User: The target is a cysteine methyltransferase from unclassified Candidatus Saccharibacteria.

Target sequence: MPNADFRVRVEKIISQLPADKVTTYGDVAALAGSAYASRVVGGIAHYGNPELPWHRLVNRRGGLAVGFPGGPDVQRQLLLQDGIQCIDNKVVNFEDLRWHPNFL

Starting nanobody, numbered sequentially: QVQLQESGGGLVQAGGSLRLSCAASGNIFDFYIMGWYRQAPGKEREFVAAILWSGLTAYADSVKGRFTISRDNAKNTVYLQMNSLKPEDTAVYYCASLANGYWGQGTQVTVSS

Folding the sequences together gives this model.
């Protein structure tokens, strides 16, 4: 399905994520050219460039990842250090904090 | 093929300090998020602290303010500075590559009162 160019595009997209924003697996997949590949984006987050802010990937409803390394409470604490608050494992004000790039 | 080697455990009196080290070898992409867990006899293994490659950290409530996780990415080594130790901190401490579930063999920390 997605090839090596897809991973490169995903990483390039994530590298542009502003520090105060979140994005979704589906949004990144669509921006990278394969809207049905959101699961592959989640996989890349586990093995991708460790310098990138993978902890700011959330689901389409702003929910934290059950499978986040160390659990969703770890993800919550990491997001809080970026100034992003979560309640009940969901990003507060998710639609306001959801990244909407004009151009990629 | 990830190898994690803990060191720095031992016996210490309550109120004392210890510094644990975890030397990691393997694929750098396995080290995005590293952490420490601990297991006391008869209890489930519990989360202690985690650190991203970038330096962002997370802690269990029971250790906040007393323990500090840090990392040296050039040496691929993770540290746990443990201050103000309490008898309830007694456990085997495990270093972990959290993304992929690799674990060290553990190092014993015993805090006497």
């Amino acid at each position: 399905m997605p090839n090596a160019d897809f991973r490169v595009r995903v990483e390039k997209i994530i590298s542009q994520l502003p520090a105060d924003k979140v994005t979704t697996y589906g949004d990144v997949a669509a921006l990278a050219g394969s809207a049905y590949a959101s699961r592959v984006v989640g996989g890349i987050a586990h093995y991708g460039n460790p310098e990138l802010p993978w902890h700011r990937l959330v689901n389409r409803r702003g929910g934290l990842a059950v499978g986040f390394p160390g659990g969703p409470d770890v993800q919550r604490q990491l997001l809080l250090q970026d100034g992003i608050q979560c309640i009940d494992n969901k990003v507060v004000n998710f639609e306001d904090l959801r990244w909407h790039p004009n151009f990629l | 093929q990830v190898q994690l080697q803990e060191s720095g455990g031992g016996l210490v009196q309550a109120g004392g300090s210890l510094r644990l080290s975890c030397a990691a070898s393997g694929n750098i992409f396995d080290f995005y998020i590293m952490g420490w867990y601990r297991q006391a006899p008869g209890k489930e293994r519990e989360f202690v602290a985690a650190i991203l490659w970038s330096g962002l950290t997370a802690y269990a409530d029971s250790v906040k303010g007393r323990f500090t996780i840090s990392r040296d990415n050039a040496k691929n080594t993770v540290y746990l500075q443990m201050n103000s130790l309490k008898p309830e901190d007694t456990a085997v401490y495990y270093c972990a590559s959290l993304a992929n579930g690799y674990w060290g063999q553990g190092t014993q920390v015993t805090v006497s009162s």

All structures and binding effects here are computed, and none has been tested by experiment.

What happens with L52→E and T57→L in the binder?

Model: Predicted binding is much weaker. In CDR2, L52 originally packs against target H55 and L78, while the T57 backbone hydrogen-bonds to target Q81. The mutant has no reliable modeled placement. A charge may suit that leucine contact poorly, but the two mutations cannot be separated.

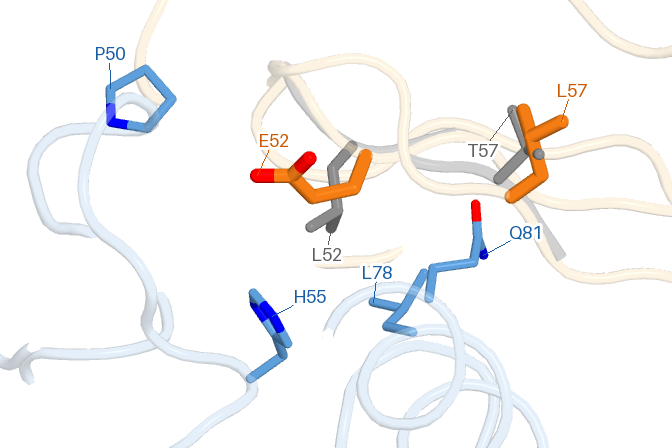
L52→E and T57→L near target H55, L78 and Q81, with old side chains gray, new ones orange and target residues blue. Dashes in these pictures mark polar contacts in a single prediction; the text counts only contacts that most of the models share.

User: What about I33→A with A99→N?

Model: Predicted affinity drops sharply. I33 in CDR1 and A99 in CDR3 both touch target P69 at the start, and the new complex is too uncertain to interpret. Trimming isoleucine could remove nonpolar packing, though either mutation might be responsible.

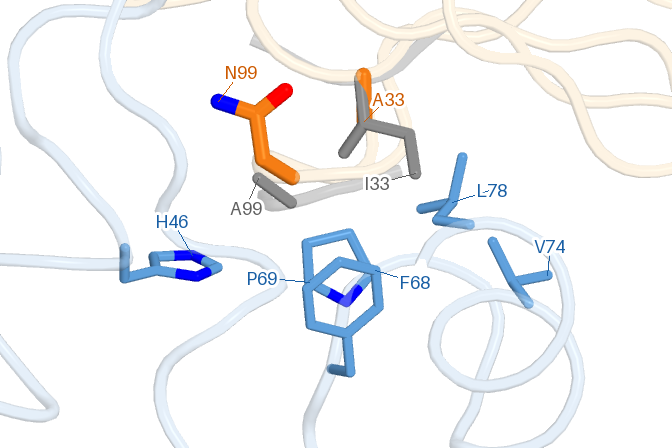
I33→A and A99→N near target H46, F68 and P69.

User: And I33→Q with A58→L?

Model: The pair is computed to be highly unfavorable, with no dependable binding geometry. Glutamine puts a polar group where I33 meets target P69, and leucine adds bulk where A58 in CDR2 meets target V74 and Q77. Either could disturb the fit.

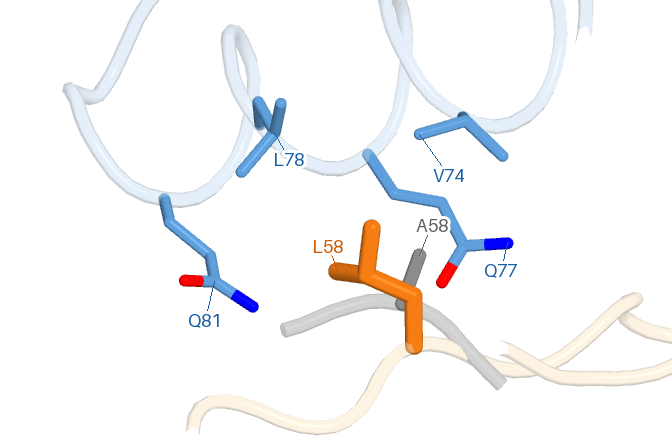
A58→L near target V74, Q77 and L78.

User: How does L98→I do?

Model: Predicted binding is greatly reduced. L98 in CDR3 rests against target P69, whereas the isoleucine design cannot be placed convincingly. The two side chains are equal in size, so branching closer to the backbone may be the difficulty.

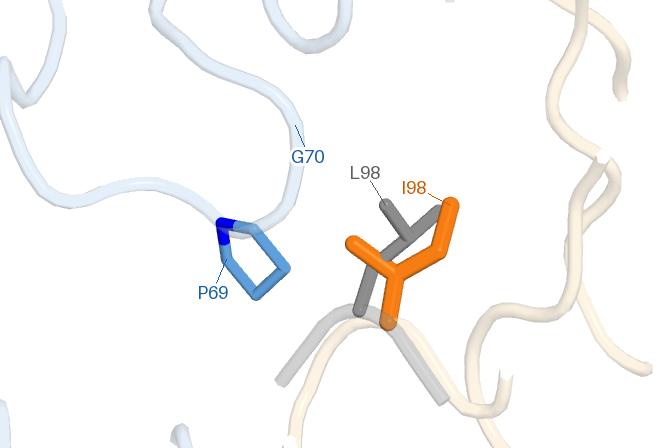
L98→I beside target P69 and G70.

User: What does A58→G do?

Model: Predicted affinity decreases steeply, and the model settles on no clear complex. Glycine removes the methyl group facing target V74 and Q77 and loosens the backbone, either of which might matter.

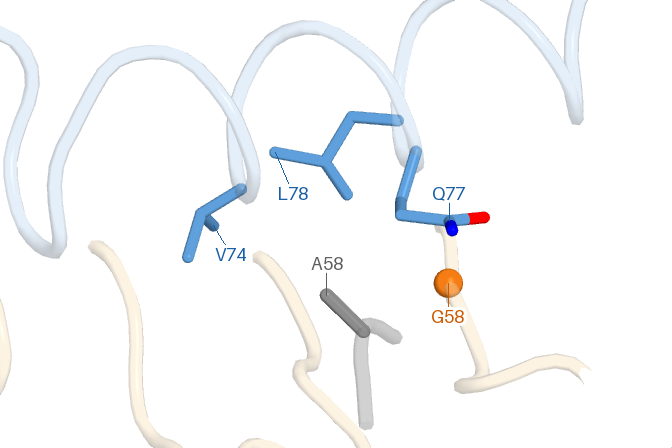
A58→G near target V74, Q77 and L78.

User: And L52→K in the binder?

Model: Predicted binding is far weaker. The leucine's packing with target H55 and L78 gives way to an uncertain arrangement. Lysine's charged tip is probably costly to bury there.

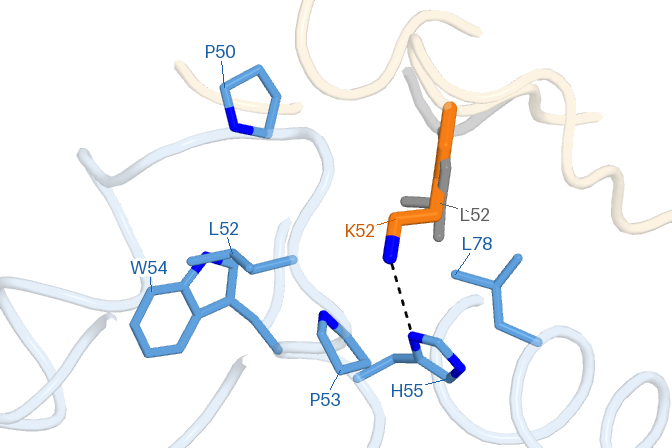
Binder L52→K near target W54, H55 and L78.

User: What about L98→V?

Model: This is computed to be very unfavorable, with no trustworthy placement. Valine is shorter than leucine and branches early like isoleucine, suggesting that the contact with target P69 depends on leucine's shape.

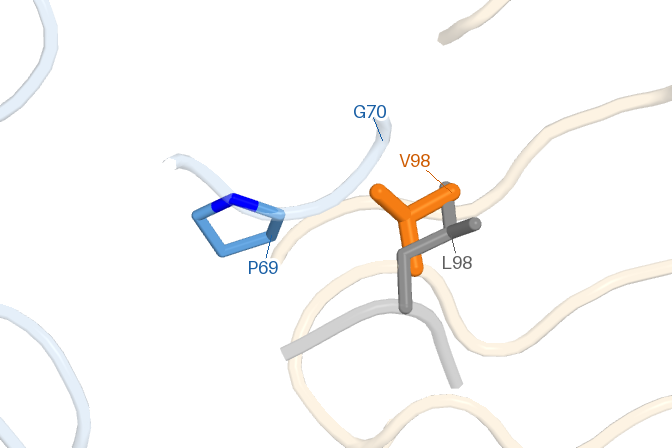
L98→V beside target P69 and G70.

User: How about Y32→R with S54→G?

Model: Predicted binding is much reduced, so the starting sequence remains the working design. Y32 in CDR1 packs against target P50 and W54 and hydrogen-bonds to the target H55 backbone, while S54 in CDR2 has no stable contact. The mutant's geometry is unresolved. Losing the aromatic ring is a plausible cause, but glycine could also alter its loop.

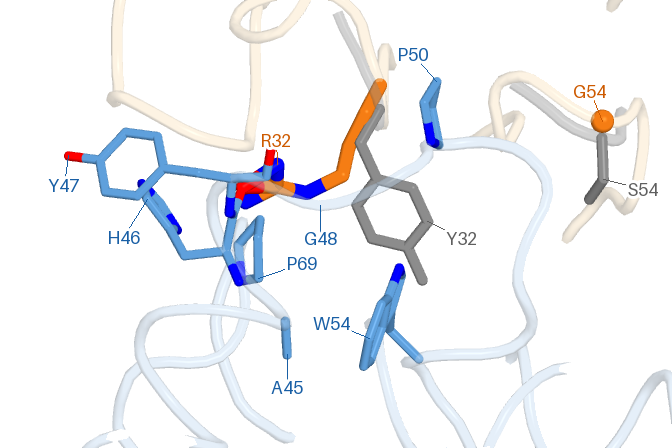
Y32→R and S54→G near target H46, P50 and W54.

User: What comes of F29→V with Y32→W?

Model: Predicted affinity increases, and this becomes the working design. In CDR1, F29 lies against target G48, N49 and P50, whereas V29 touches Y47. W32 gives up tyrosine's hydrogen bond but keeps target P50 and W54 and reaches F68 and P69. Its larger ring may bridge these nonpolar surfaces, although this design alone cannot divide the credit.

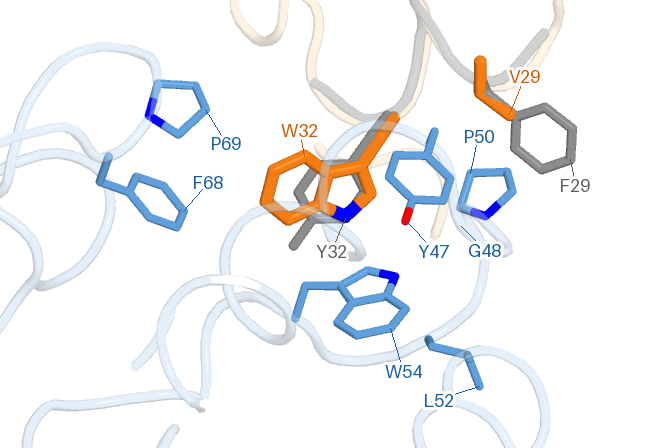
F29→V and Y32→W near target Y47, P50, W54, F68 and P69.

User: From there, what does binder L52→M do?

Model: Predicted binding is essentially unchanged. Methionine meets target H55 and L78 just as leucine does, consistent with a site that accepts a medium-sized nonpolar side chain. Leucine stays.

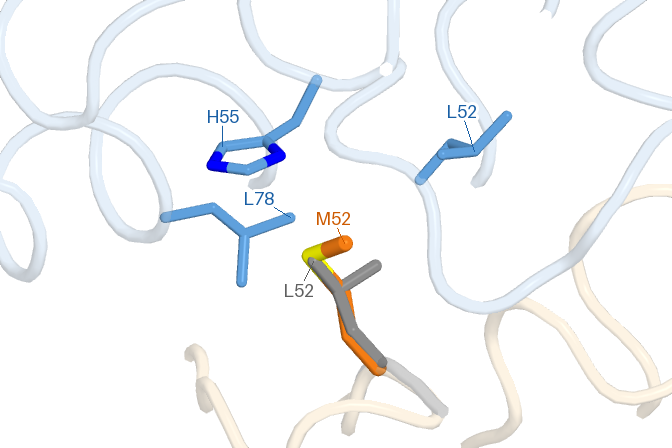
Binder L52→M beside target H55 and L78.

User: And L56→Y?

Model: Predicted affinity is about the same, so L56 is retained in CDR2. Tyrosine keeps leucine's contacts with target H55 and Q81, adds L78 and D82, and hydrogen-bonds to D82. The extra contacts bring no evident benefit, perhaps because those polar groups are equally well satisfied by water.

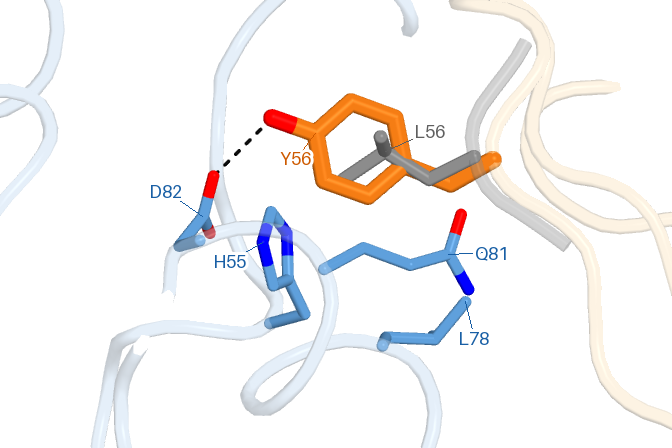
L56→Y near target H55, L78, Q81 and D82.

User: What happens with W32→Y?

Model: Predicted binding is weaker. Tyrosine regains the hydrogen bond to the target H55 backbone and keeps P50 and W54, but loses F68 and P69. With V29 held constant, this isolates tryptophan's advantage and suggests that broader packing outweighs that hydrogen bond.

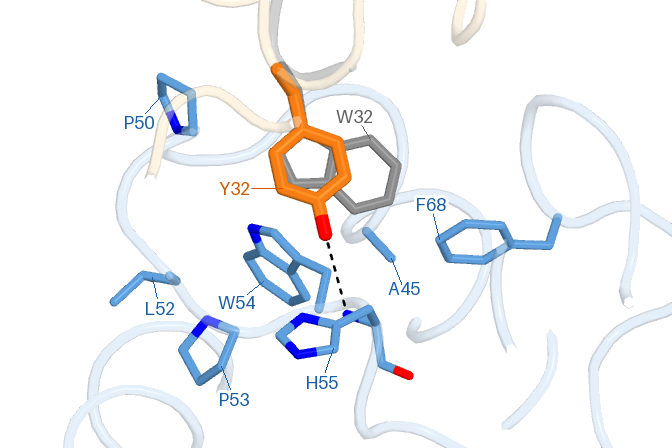
W32→Y near target P50, W54, H55 and F68.

User: And W32→M?

Model: Predicted affinity falls a long way, and no credible complex emerges. Methionine is nonpolar, but probably cannot replace the broad, rigid ring spanning target P50, W54, F68 and P69. W32 stays.

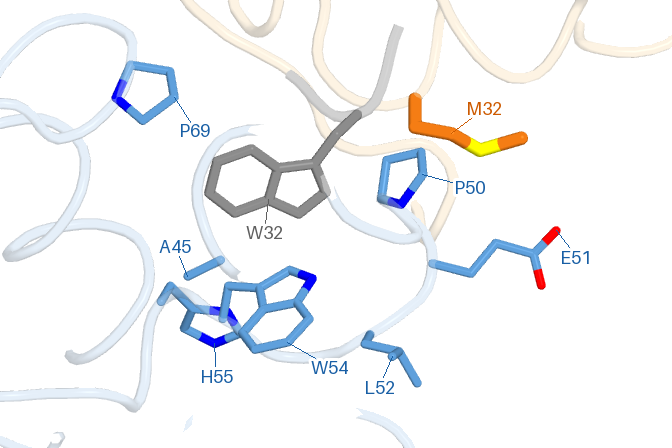
W32→M near target P50, W54 and P69.

User: How does L56→Q with L98→W fare?

Model: The combination is computed to be strongly unfavorable. Q56 trades packing against target H55 and Q81 for hydrogen bonds to D82 and the L78 backbone. W98 keeps target P69 and adds G70, while binder A99 gains packing with target H46 and binder W32 loses P69. Lost leucine packing or tryptophan's bulk could be responsible, but the contacts do not settle which.

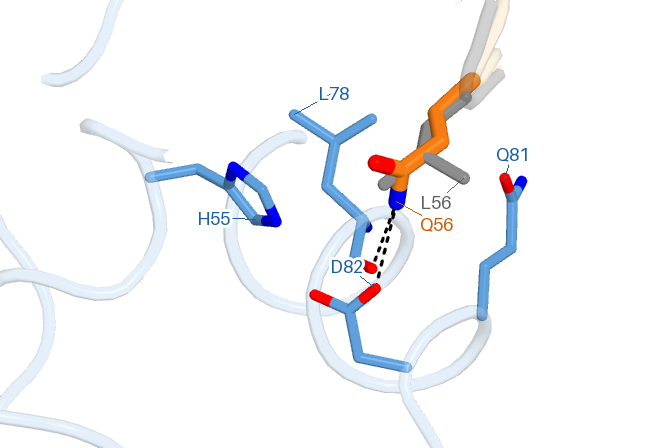
L56→Q near target H55, L78, Q81 and D82.

User: What about binder L52→Y?

Model: Predicted binding is far weaker, with no reliable orientation on the target. The space that leucine or methionine fills beside target H55 and L78 may be too tight for an aromatic ring.

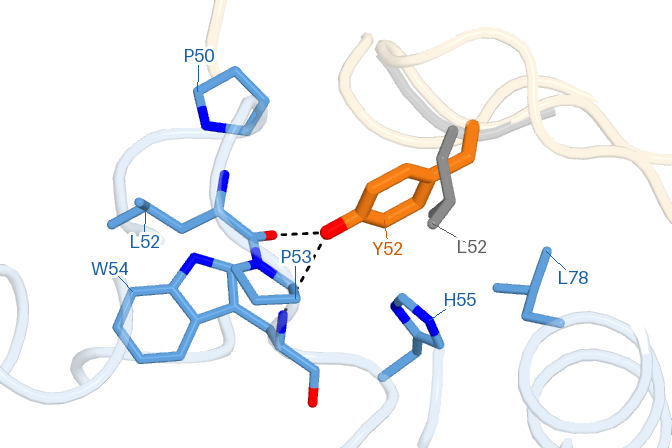
Binder L52→Y near target W54, H55 and L78.

User: What does A99→N do alone?

Model: Predicted binding is improved, and N99 joins the working design. A99 in this background already hydrogen-bonds through its backbone to target H46. Asparagine keeps that bond and adds one from its side chain to the H46 backbone, plausibly steadying CDR3. Binder W32 also gains packing with target H55, and binder N100 with Y47. This casts suspicion on I33→A in the earlier pair, although the background differs.

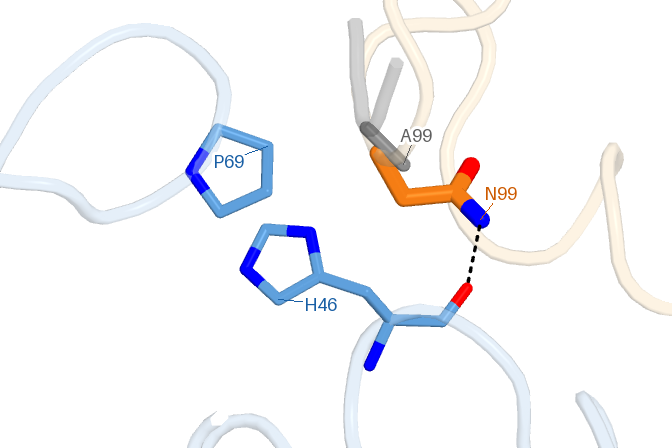
A99→N near target H46 and P69.

User: And N100→Y?

Model: Predicted affinity decreases, so N100 stays in CDR3. Both side chains pack against target Y47, but only asparagine hydrogen-bonds to the H46 backbone. Binder V29 also loses its Y47 contact. A compact amide seems to suit this spot better than a large ring.

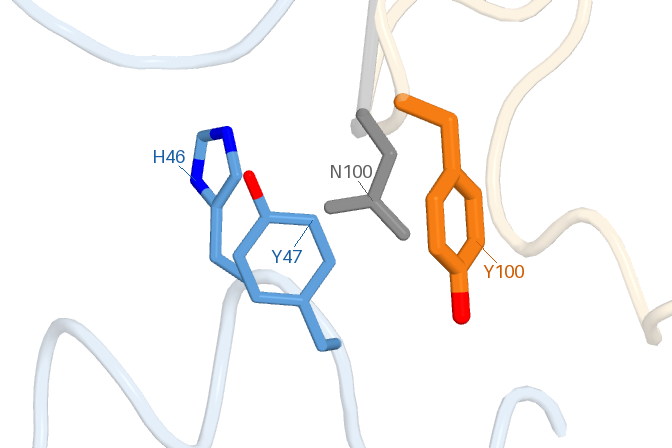
N100→Y beside target H46 and Y47.

User: What about binder L52→I?

Model: Predicted binding is stronger, and I52 enters the working design. Isoleucine keeps target L78 but loses H55, and binder W32 loses target P69. These contacts do not explain the gain; isoleucine's branching may fit more comfortably or help hold CDR2 in shape.

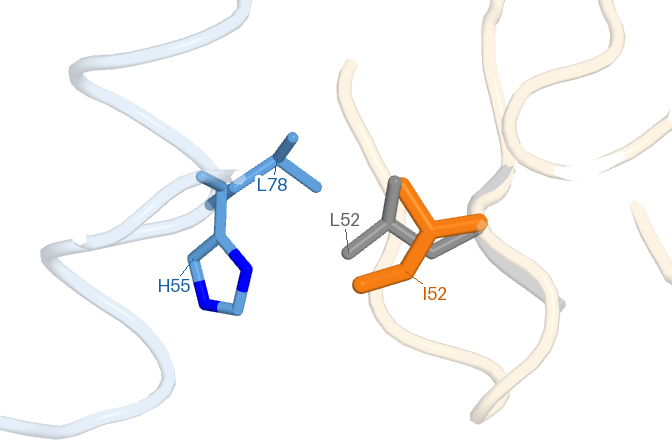
Binder L52→I beside target H55 and L78.

User: And I52→V with L56→P?

Model: Predicted binding is greatly reduced, and neither mutation is kept. V52 still packs against target L78, but P56 only grazes L78 and Q81, where leucine rests against Q81. Binder W32 picks up target A45, and binder I33 picks up F68. Proline may distort CDR2 or valine may underfill its site; their effects are not separated.

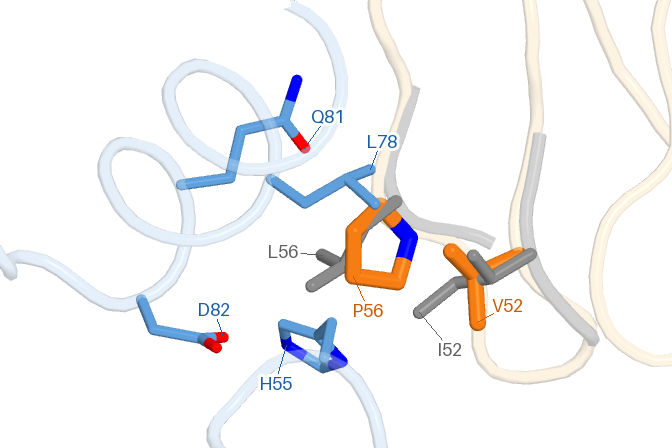
I52→V and L56→P near target H55, L78, Q81 and D82.

User: Which design is best overall?

Model: The one carrying F29→V, Y32→W, L52→I and A99→N. Its predicted binding is far stronger than the starting nanobody's, and its interface is modeled with confidence.

Final sequence: QVQLQESGGGLVQAGGSLRLSCAASGNIVDFWIMGWYRQAPGKEREFVAAIIWSGLTAYADSVKGRFTISRDNAKNTVYLQMNSLKPEDTAVYYCASLNNGYWGQGTQVTVSS

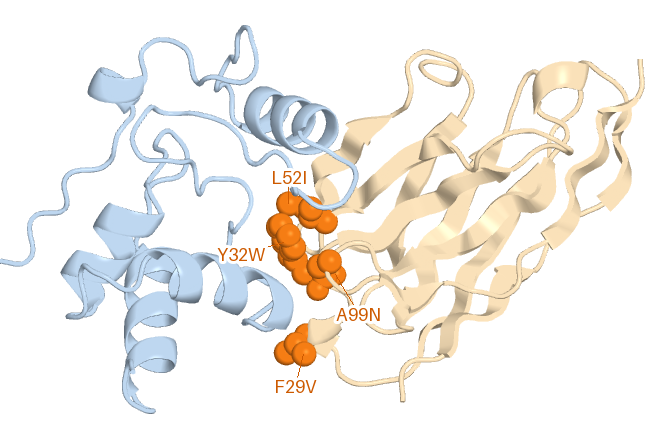
The final complex, with the target pale blue, the binder pale orange and the mutated side chains as orange spheres.

User: What does this target want from a binder?

Model: The predictions favor closely fitted nonpolar packing alongside short polar side chains that reach the target's backbone. Binder position 32 prefers a large aromatic, with tryptophan covering target P50, W54, H55 and F68. Position 52 prefers a medium nonpolar residue against target L78, with isoleucine ahead of leucine and methionine. Asparagines at 99 and 100 hydrogen-bond to the target H46 backbone.

Binder L98 against target P69 and A58 against V74 and Q77 are worth preserving, as is probably I33 against P69, though it changes only in pairs. Position 56 accepts leucine or tyrosine near target Q81. The backbones of binder T57 and Y59 also hydrogen-bond to target Q81 and Q77, respectively.

The predictions disfavor lysine or tyrosine at 52, methionine at 32, glycine at 58, isoleucine or valine at 98, and tyrosine at 100. Extra contacts alone are no guarantee of stronger predicted binding.